The target is an N-acetyltransferase domain-containing protein, and the binder is a 63-residue minibinder. Every structure and every binding outcome reported here is computed by structure prediction; none has been measured.

Target sequence: MDIRLAEPEDAGWITDIYAPIVEETVISFELTPPSVSEMAERIQTTLETFPWLAAEENGQPLGYAHASSHRARAAYQWSCDVSVYVAPVARRRNVGQRLYIELLEVLKRQGFHNAFAGIALPNVPSVALHERLGFEHLGTYRNVGYKLDAWHDVGWWQKRLSNVSGGLSVPSKPVSD
Starting binder, the first parent sequence: MSEEVREAARAVIRRWREQPDAPIPISEIRALAAFLRERGRDRSHRRLIAPESHEELARVVEE

Predicted structure:
């Protein structure tokens, strides 16, 4: 299994993984899946600041993971959100764990201090994955989104990426280009 | 191989060797990925930012 930076040309297979998740589940809170061209733009834009990783094996796409802005105001620039999606045929092969290990290491080396994950609940496999990787539960937003004719909760998990004891170091000025 | 892509990769490797503990901006990770893509060599499963990979990448860039 090879893990690499994604490219806009990966948008086709990334959309093939993501579109059914948007249409058929609450794992994503998007209501309408992006087009392939919209996904390509998301990959390109994300890579201006954040890693987007692709997993493949013998030319077969297995999954992807990426980070994004946690919140817009500048003081948040050293915090990020993370997401991972695995193709159905690649489940139970630790693809999500392998992607996240690489993603979190890149984010740590970029100088990010915290990673956050919002998980629509219930989602036992995703919660187990995040907690196994050292994310800790912060709390749950109750009935925060409406999708598929129901209200849904979102739980939030956090992992500290920096090793600063007693307080966080002064971060490097640019985490973005 | 574009000379601009090669020169960018050389500059990144030099900085990483000189400052191995400094944060690495995504632009430098992308510059090395672009170089490896243009060479046609498949290093996609390697850790791009691991210290042990710096020497291997330096050899590839200097070829």
């Amino acid at each position: 299994m090879d893990i690499r930076l994604a490219e806009p040309e990966d948008a086709g297979w990334i959309t093939d993984i993501y579109a059914p998740i948007v249409e058929e589940t609450v794992i994503s809170f998007e209501l309408t899946p992006p087009s392939v061209s919209e996904m390509a733009e998301r990959i390109q834009t994300t890579l201006e600041t954040f890693p987007w990783l692709a997993a493949e094996e013998n030319g077969q796409p297995l999954g992807y993971a990426h980070a994004s802005s946690h919140r817009a105001r500048a003081a948040y620039q050293w915090s990020c959100d993370v997401s991972v999606y695995v193709a159905p045929v690649a489940r139970r092969r630790n693809v999500g764990q392998r992607l996240y290990i690489e993603l979190l290491e890149v984010l740590k080396r970029q100088g990010f201090h915290n990673a956050f994950a919002g998980i629509a609940l219930p989602n036992v496999p995703s919660v187990a994955l995040h907690e196994r990787l050292g994310f800790e539960h912060l709390g749950t937003y109750r009935n925060v989104g409406y999708k598929l004719d129901a209200w849904h909760d979102v739980g939030w998990w956090q992992k500290r990426l920096s090793n600063v004891s007693g307080g966080l170091s002064v971060p490097s000025k640019p985490v973005s280009d | 191989m574009s000379e601009e892509v090669r020169e960018a990769a050389r500059a990144v490797i030099r900085r990483w060797r000189e400052q191995p503990d400094a944060p690495i901006p995504i632009s430098e990770i992308r510059a090395l990925a672009a170089f490896l893509r243009e060479r046609g060599r498949d290093r996609s499963h390697r850790r791009l930012i691991a210290p042990e990979s710096h020497e291997e990448l330096a050899r590839v860039v200097e070829e």

The first step places proline in place of Ile24, in a binder loop, and glutamate in place of Arg37, on the second helix. In the Pro24/Glu37 variant, the binder's predicted hold on the target is weaker, and the parent sequence stays as it was. Neither the parent nor the variant gives a dependable modelled pose, so no contact can be cited. The second edit reverses a charge and the first stiffens the backbone, but the pair cannot be separated.

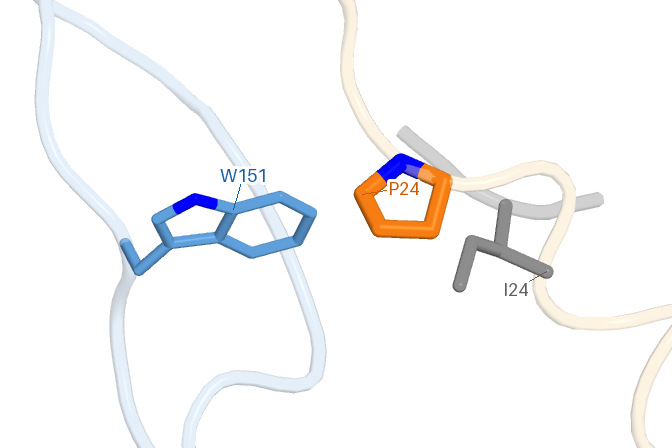
Close-up of proline in place of Ile24, with the old side chain in gray, the new one in orange and target residue Trp151 in blue. These views use one predicted model apiece and draw its polar contacts as dashes; a bond that most other predictions lack is treated as absent in the text.

The next step combines isoleucine in place of Pro23, in the loop before the second helix, with glutamate in place of Arg47, on the third helix. When both edits are applied, contact with the target should weaken, and the parent sequence is retained. The position of the binder on the target is still uncertain before and after, so the contacts do not show whether the loop edit, the charge reversal or both are responsible.

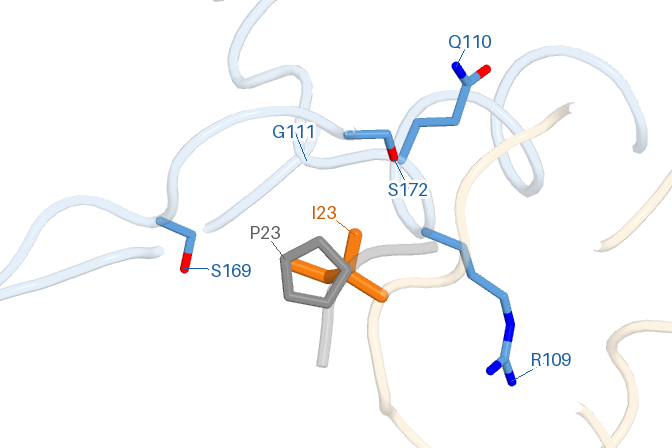
Close-up of isoleucine in place of Pro23, with target residues Arg109, Gln110, Gly111, Ser169 and Ser172.

Alanine in place of Ile24 is then paired with threonine in place of Ile49, on the third helix. The interaction between the target and the Ala24/Thr49 variant is predicted to suffer, so neither edit is kept. No reliable pose supports a contact at either site. Both edits remove hydrophobic bulk, and that shared loss may be the reason.

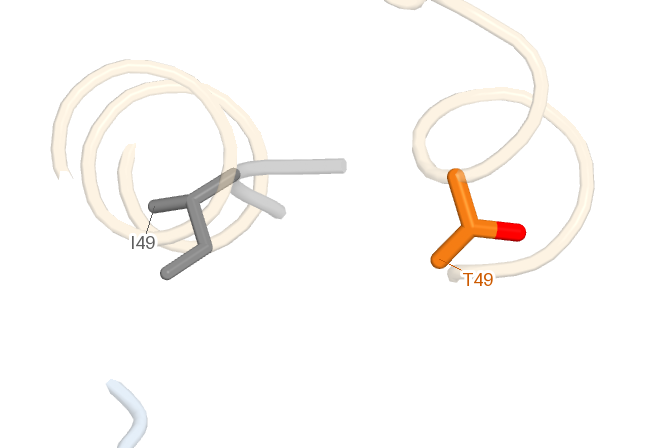
Close-up of threonine in place of Ile49, with no target residue close enough to be drawn.

A single edit follows: glutamine in place of Ser44, in the loop before the third helix. The predicted effect of Gln44 on binding, judged against the running best, is neutral, and the parent sequence remains unchanged. One polar, uncharged side chain replaces another, only longer. Without a firm pose, the model cannot say whether either one meets the target.

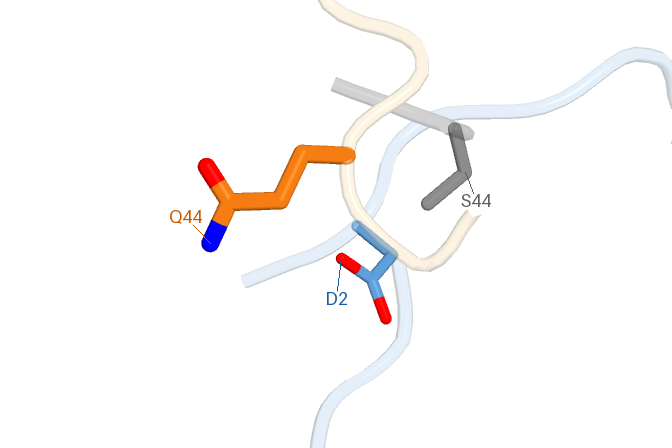
Close-up of glutamine in place of Ser44, with target residue Asp2.

The next step puts lysine in place of Arg30, on the second helix, and methionine in place of Ile49. Following these edits, binding to the target is predicted to be unaltered, and the parent sequence stands. Both changes are conservative: positive charge is kept at 30 and a sizeable hydrophobic side chain at 49. That similarity may account for the even result, although the uncertain poses offer no contacts to confirm it.

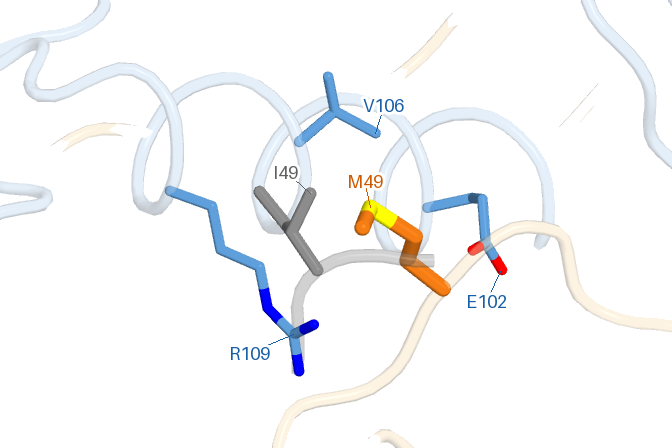
Close-up of methionine in place of Ile49, with target residues Glu102, Val106 and Arg109.

Isoleucine in place of Pro23 returns, now alongside alanine in place of Ile49. In the Ile23/Ala49 variant, the binder's predicted hold on the target is weaker, and the parent sequence is kept. Alanine leaves much less hydrophobic surface at 49 than isoleucine does, which may contribute. The loop edit could matter as well, and with no trustworthy pose the two effects stay entangled.

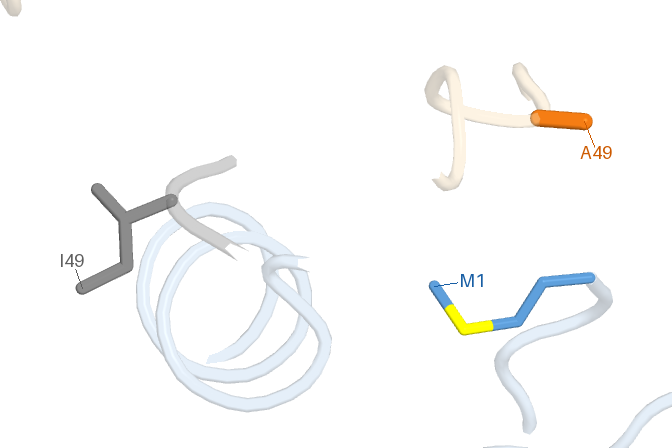
Close-up of alanine in place of Ile49, with target residue Met1.

The following step places tyrosine in place of Ile26, at the start of the second helix, and glutamate in place of Pro51, on the fourth helix. When the two edits are applied, contact with the target should weaken, so both are dropped. Tyrosine is larger than isoleucine and carries a polar hydroxyl, while glutamate adds a negative charge. Neither pose is firm enough to show which change matters.

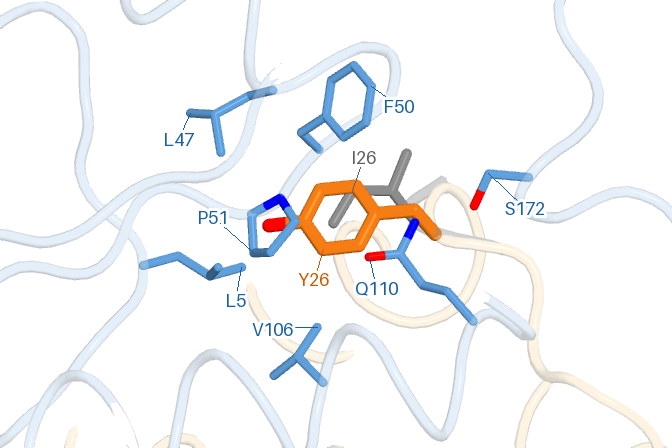
Close-up of tyrosine in place of Ile26, with target residues Leu5, Leu47, Phe50, Pro51, Val106, Gln110 and Ser172.

Next comes isoleucine in place of His45, on the third helix, as a lone edit. The interaction between the target and the Ile45 variant is predicted to benefit greatly, and this variant becomes the parent sequence. It is also the first with a confident modelled pose. Ile45 lies against the target's Ile3, Leu5, Leu53, Glu102 and Val106, and its backbone hydrogen-bonds with the backbone of Ile3. A hydrophobic side chain probably suits this largely hydrophobic patch better than the more polar histidine, whose own contacts remain unknown.

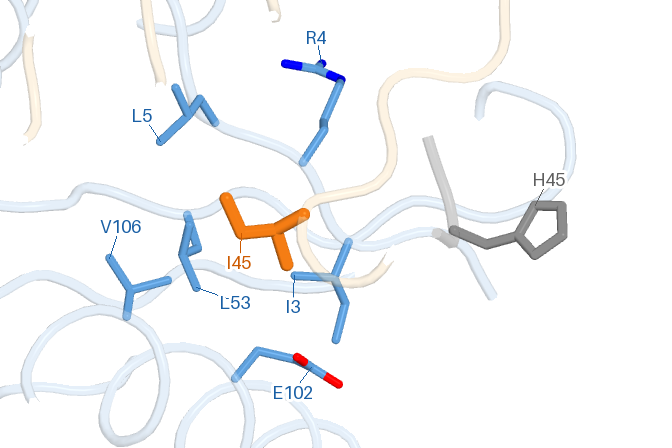
Close-up of isoleucine in place of His45, with target residues Ile3, Arg4, Leu5, Leu53, Glu102 and Val106.

The new parent then receives glutamine in place of Arg43, in the loop before the third helix, and lysine in place of Arg46, on that helix. The predicted effect of the pair on binding, judged against the running best, is a reduction, and the parent sequence is unchanged. Arg43 forms a salt bridge with the target's Glu7 despite lying near the like-charged Arg4; Gln43 only touches Arg4. Arg46 pairs with Glu102, and Lys46 keeps the contact but not the salt bridge. Losing two charge pairings is a likely reason, though their shares are unknown.

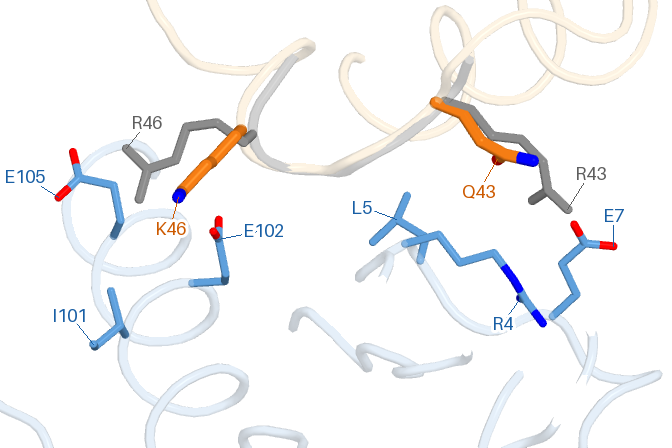
Close-up of glutamine in place of Arg43 and lysine in place of Arg46, with target residues Arg4, Leu5, Glu7, Ile101, Glu102 and Glu105.

The next step joins valine in place of Ile29, on the second helix, to phenylalanine in place of Arg43. Following these edits, binding to the target is predicted to be reduced, and the parent sequence remains. Ile29 rests on the target's Leu5, which the shorter Val29 scarcely reaches. Phe43 has no lasting contact and cannot replace the salt bridge to Glu7. Elsewhere, binder Arg30 loses its hydrogen bond to the backbone of Leu47, and Ile45 loses its backbone bond with Ile3. New contacts from Pro23 to Gln110 and Gly111 evidently do not compensate.

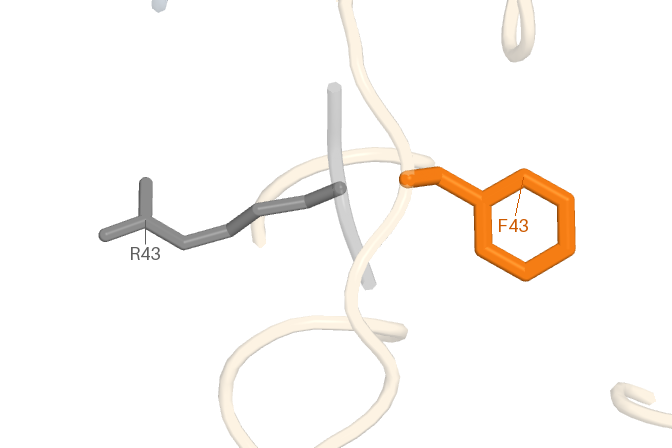
Close-up of phenylalanine in place of Arg43, with no target residue close enough to be drawn.

Methionine in place of Ile26 is now combined with lysine in place of Arg37, both on the second helix. In the Met26/Lys37 variant, the binder's predicted hold on the target is stronger, and both edits are carried forward. Ile26 touches the target's Leu47, Thr49, Phe50 and Pro51; Met26 keeps all four and adds Leu5, perhaps because its side chain is longer and more flexible. Lys37 preserves the contact and salt bridge that Arg37 makes with Glu7. The step does not isolate either edit.

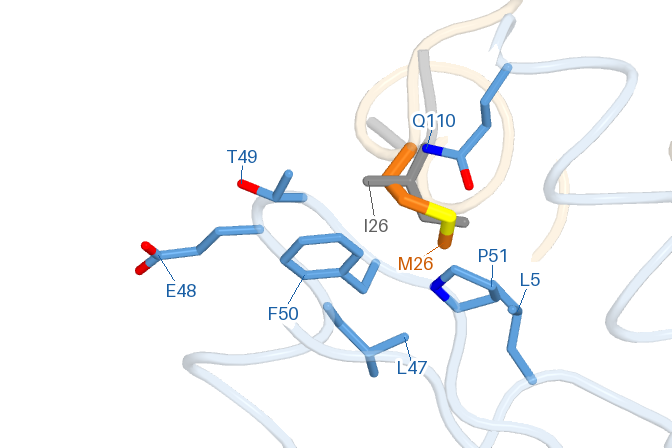
Close-up of methionine in place of Ile26, with target residues Leu5, Leu47, Glu48, Thr49, Phe50, Pro51 and Gln110.

On this parent, leucine in place of Ser44 is tried alone. When the edit is applied, contact with the target should weaken greatly, so serine stays. Ser44 makes only marginal contact with the target's Ile3, and Leu44 does little more, grazing Ile3 and Glu102. The larger differences lie nearby: Arg43 gives up its salt bridge with Glu7 and turns to Asp2, while Pro25 loses Val175. The bulkier leucine may disturb the loop that holds Arg43.

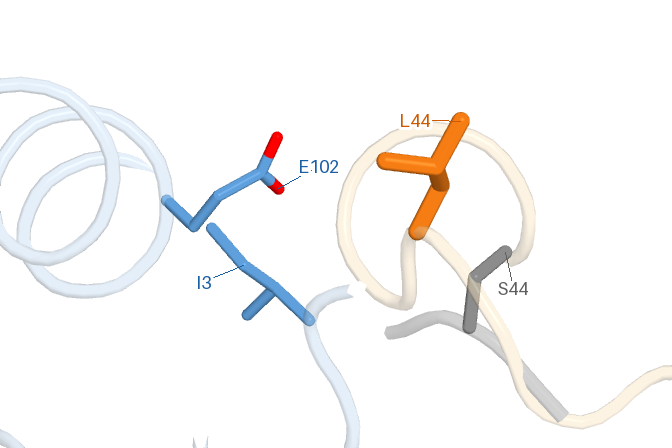
Close-up of leucine in place of Ser44, with target residues Ile3 and Glu102.

The next step sets leucine in place of Pro25, in the loop before the second helix, and proline in place of Glu55, on the fourth helix. The interaction between the target and the Leu25/Pro55 variant is predicted to benefit, and it becomes the parent sequence. Leu25 keeps the contact that Pro25 makes with the target's Val175, while position 55 has no steady contact either way. Pro23 and Ile24 both gain contact with Gln110. These additions may help, but the contacts do not reveal which edit brings them about.

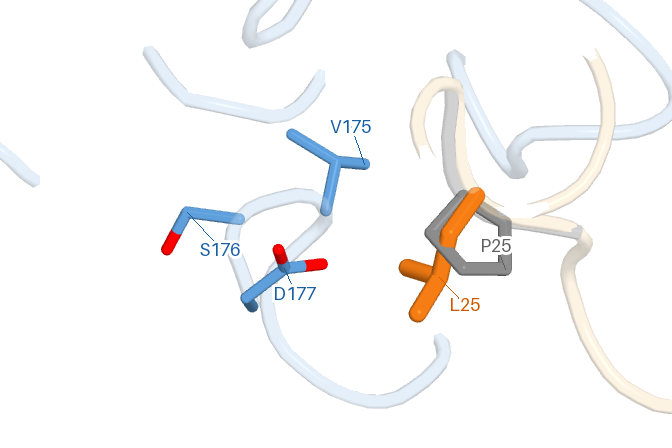
Close-up of leucine in place of Pro25, with target residues Val175, Ser176 and Asp177.

Threonine in place of Met26 and arginine in place of Lys37 come next. The predicted effect of this pair on binding, judged against the running best, is a large reduction, and the parent sequence is retained. Met26 spans the target's Leu5, Leu47, Thr49, Phe50, Pro51 and Gln110, whereas Thr26 has no lasting contact. The binder shifts on the target, and Arg37 also loses Glu7. Threonine's small, partly polar side chain is a plausible cause, since arginine at 37 holds Glu7 in an earlier parent.

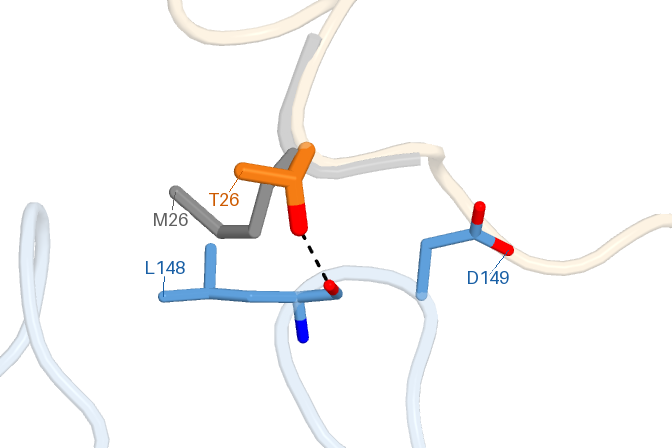
Close-up of threonine in place of Met26, with target residues Leu148 and Asp149.

Histidine in place of Ile24 is then tested by itself. Following this edit, binding to the target is predicted to be greatly reduced, and Ile24 is kept. In the parent, Ile24 sits against the target's Arg109 and Gln110, and its backbone hydrogen-bonds with that of Arg109. With His24 the modelled pose is no longer dependable, so its contacts cannot be read. Exchanging a hydrophobic side chain for a more polar one may be unfavorable here.

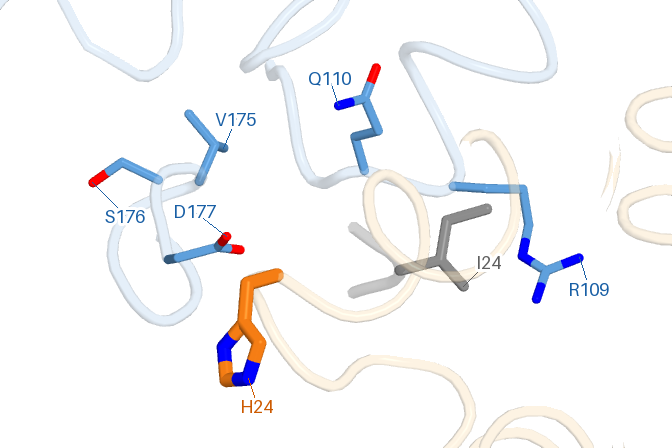
Close-up of histidine in place of Ile24, with target residues Arg109, Gln110, Val175, Ser176 and Asp177.

Leucine in place of Ser44 reappears, this time with serine in place of Ala33, on the second helix. In the Ser33/Leu44 variant, the binder's predicted hold on the target is unchanged, and the parent sequence stays in place. Leu44 now rests on the target's Asp2, while Ser33, like Ala33, only brushes Leu5. Arg46 also comes near the like-charged Arg98. Leu44 fares far worse alone on the earlier parent; whether Ser33 or the newer background makes the difference is unresolved.

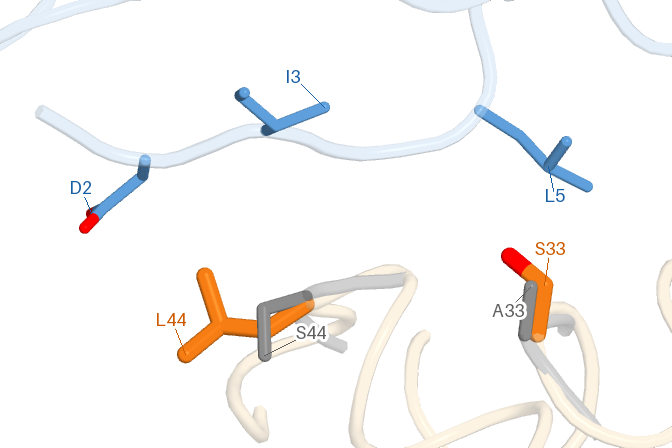
Close-up of leucine in place of Ser44 and serine in place of Ala33, with target residues Asp2, Ile3 and Leu5.

The next edit is glutamate in place of Arg43, made alone. When it is applied, contact with the target should weaken greatly, and arginine remains. Arg43 holds the target's Glu7 through a salt bridge; Glu43 has only a faint contact with Ile3. Lys37 also loses its packing against Glu7. The simplest inference is charge: a negative side chain cannot form that pairing with a negative target residue.

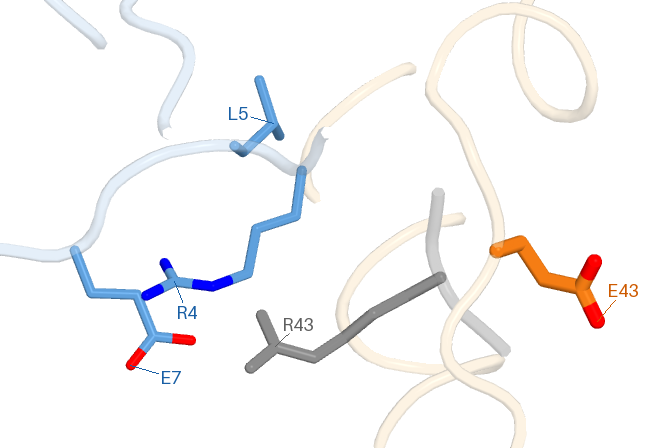
Close-up of glutamate in place of Arg43, with target residues Arg4, Leu5 and Glu7.

Two neighbors on the second helix change together: glutamate in place of Ile29 and glutamate in place of Arg30. The interaction between the target and the Glu29/Glu30 variant is predicted to suffer severely, so the parent sequence is unchanged. Ile29 rests on the target's Leu5, and the side chain of Arg30 hydrogen-bonds to the backbone of Leu47 while touching that residue. The variant has no trustworthy pose. Placing negative charge beside hydrophobic Leu5 is probably unfavorable, but the damage cannot be divided between the edits.

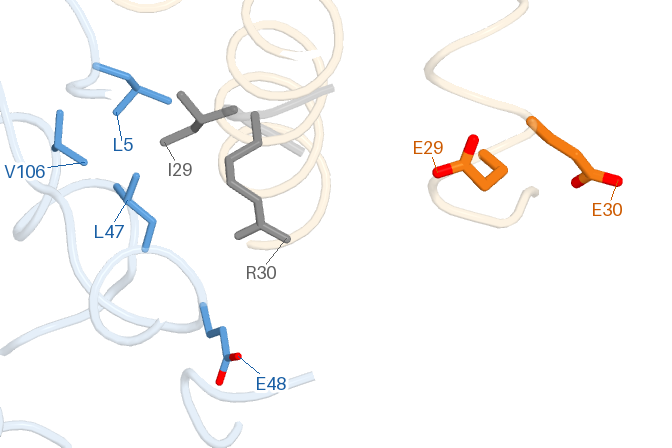
Close-up of glutamate in place of Arg30 and in place of Ile29, with target residues Leu5, Leu47, Glu48 and Val106.

Phenylalanine in place of Ile24 is paired with leucine in place of Arg30. The predicted effect on binding, judged against the running best, is a reduction, and neither edit is adopted. Phe24 keeps the backbone hydrogen bond and contact with the target's Arg109 but loses Gln110. Leu30 touches Leu5 and Leu47, yet it cannot make the side-chain hydrogen bond that Arg30 makes to the backbone of Leu47. That lost bond is one likely factor; Met26 also loses Leu5, and Arg46 loses its packing on Glu102.

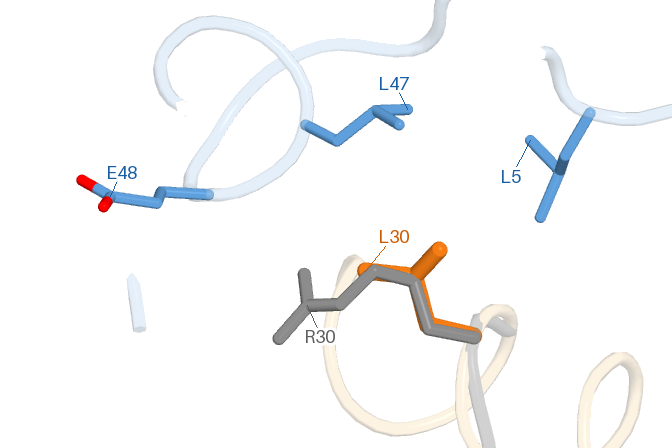
Close-up of leucine in place of Arg30, with target residues Leu5, Leu47 and Glu48.

The best design overall is the Leu25/Pro55 variant, which also carries Ile45, Met26 and Lys37 from earlier steps. It is predicted to bind far better than the starting binder.

Best binder sequence: MSEEVREAARAVIRRWREQPDAPILMSEIRALAAFLKERGRDRSIRRLIAPESHPELARVVEE

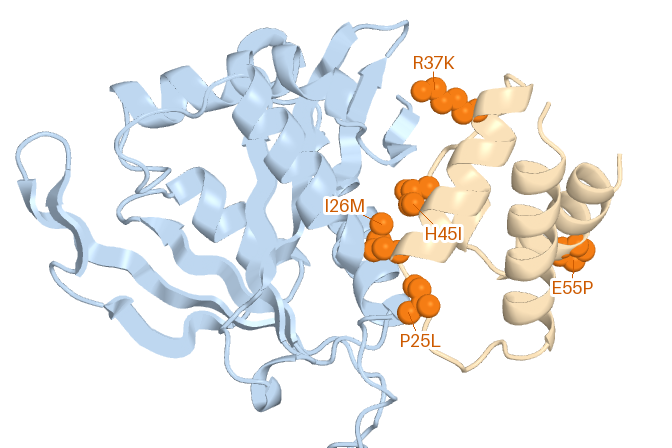
The whole final complex, with the target in pale blue, the binder in pale orange and the side chains that differ from the start as orange spheres.

The predictions favor a binder that covers the target's hydrophobic surface and pairs with the acidic residues around it. Position 45 has the clearest support: isoleucine, tested alone, brings a large predicted gain against Ile3, Leu5, Leu53 and Val106. Position 26 appears to want a long, flexible hydrophobic side chain such as methionine, while tyrosine and threonine both appear in weaker pairs. Ile29 covers Leu5, and both of its replacements fare worse in combination. At 49, isoleucine or methionine looks preferable to alanine or threonine, again from paired edits.

Ile24 is best left alone: histidine is strongly unfavorable by itself, and proline, alanine and phenylalanine all occur in weaker pairs. Leucine at 25 is compatible with Val175, though its own contribution is unproven.

Among the charged positions, Arg43 should stay positive to meet Glu7; glutamate there is clearly unfavorable. Lysine at 37 also serves Glu7, and Arg46 suits Glu102. Arg30 reaches the backbone of Leu47; lysine is tolerated there in an early pair, whereas leucine and glutamate accompany losses. What to avoid, then, is negative charge facing Glu7 and small or polar side chains at the hydrophobic contacts. Leucine at 44 also calls for caution, because its predicted effect depends on the rest of the sequence.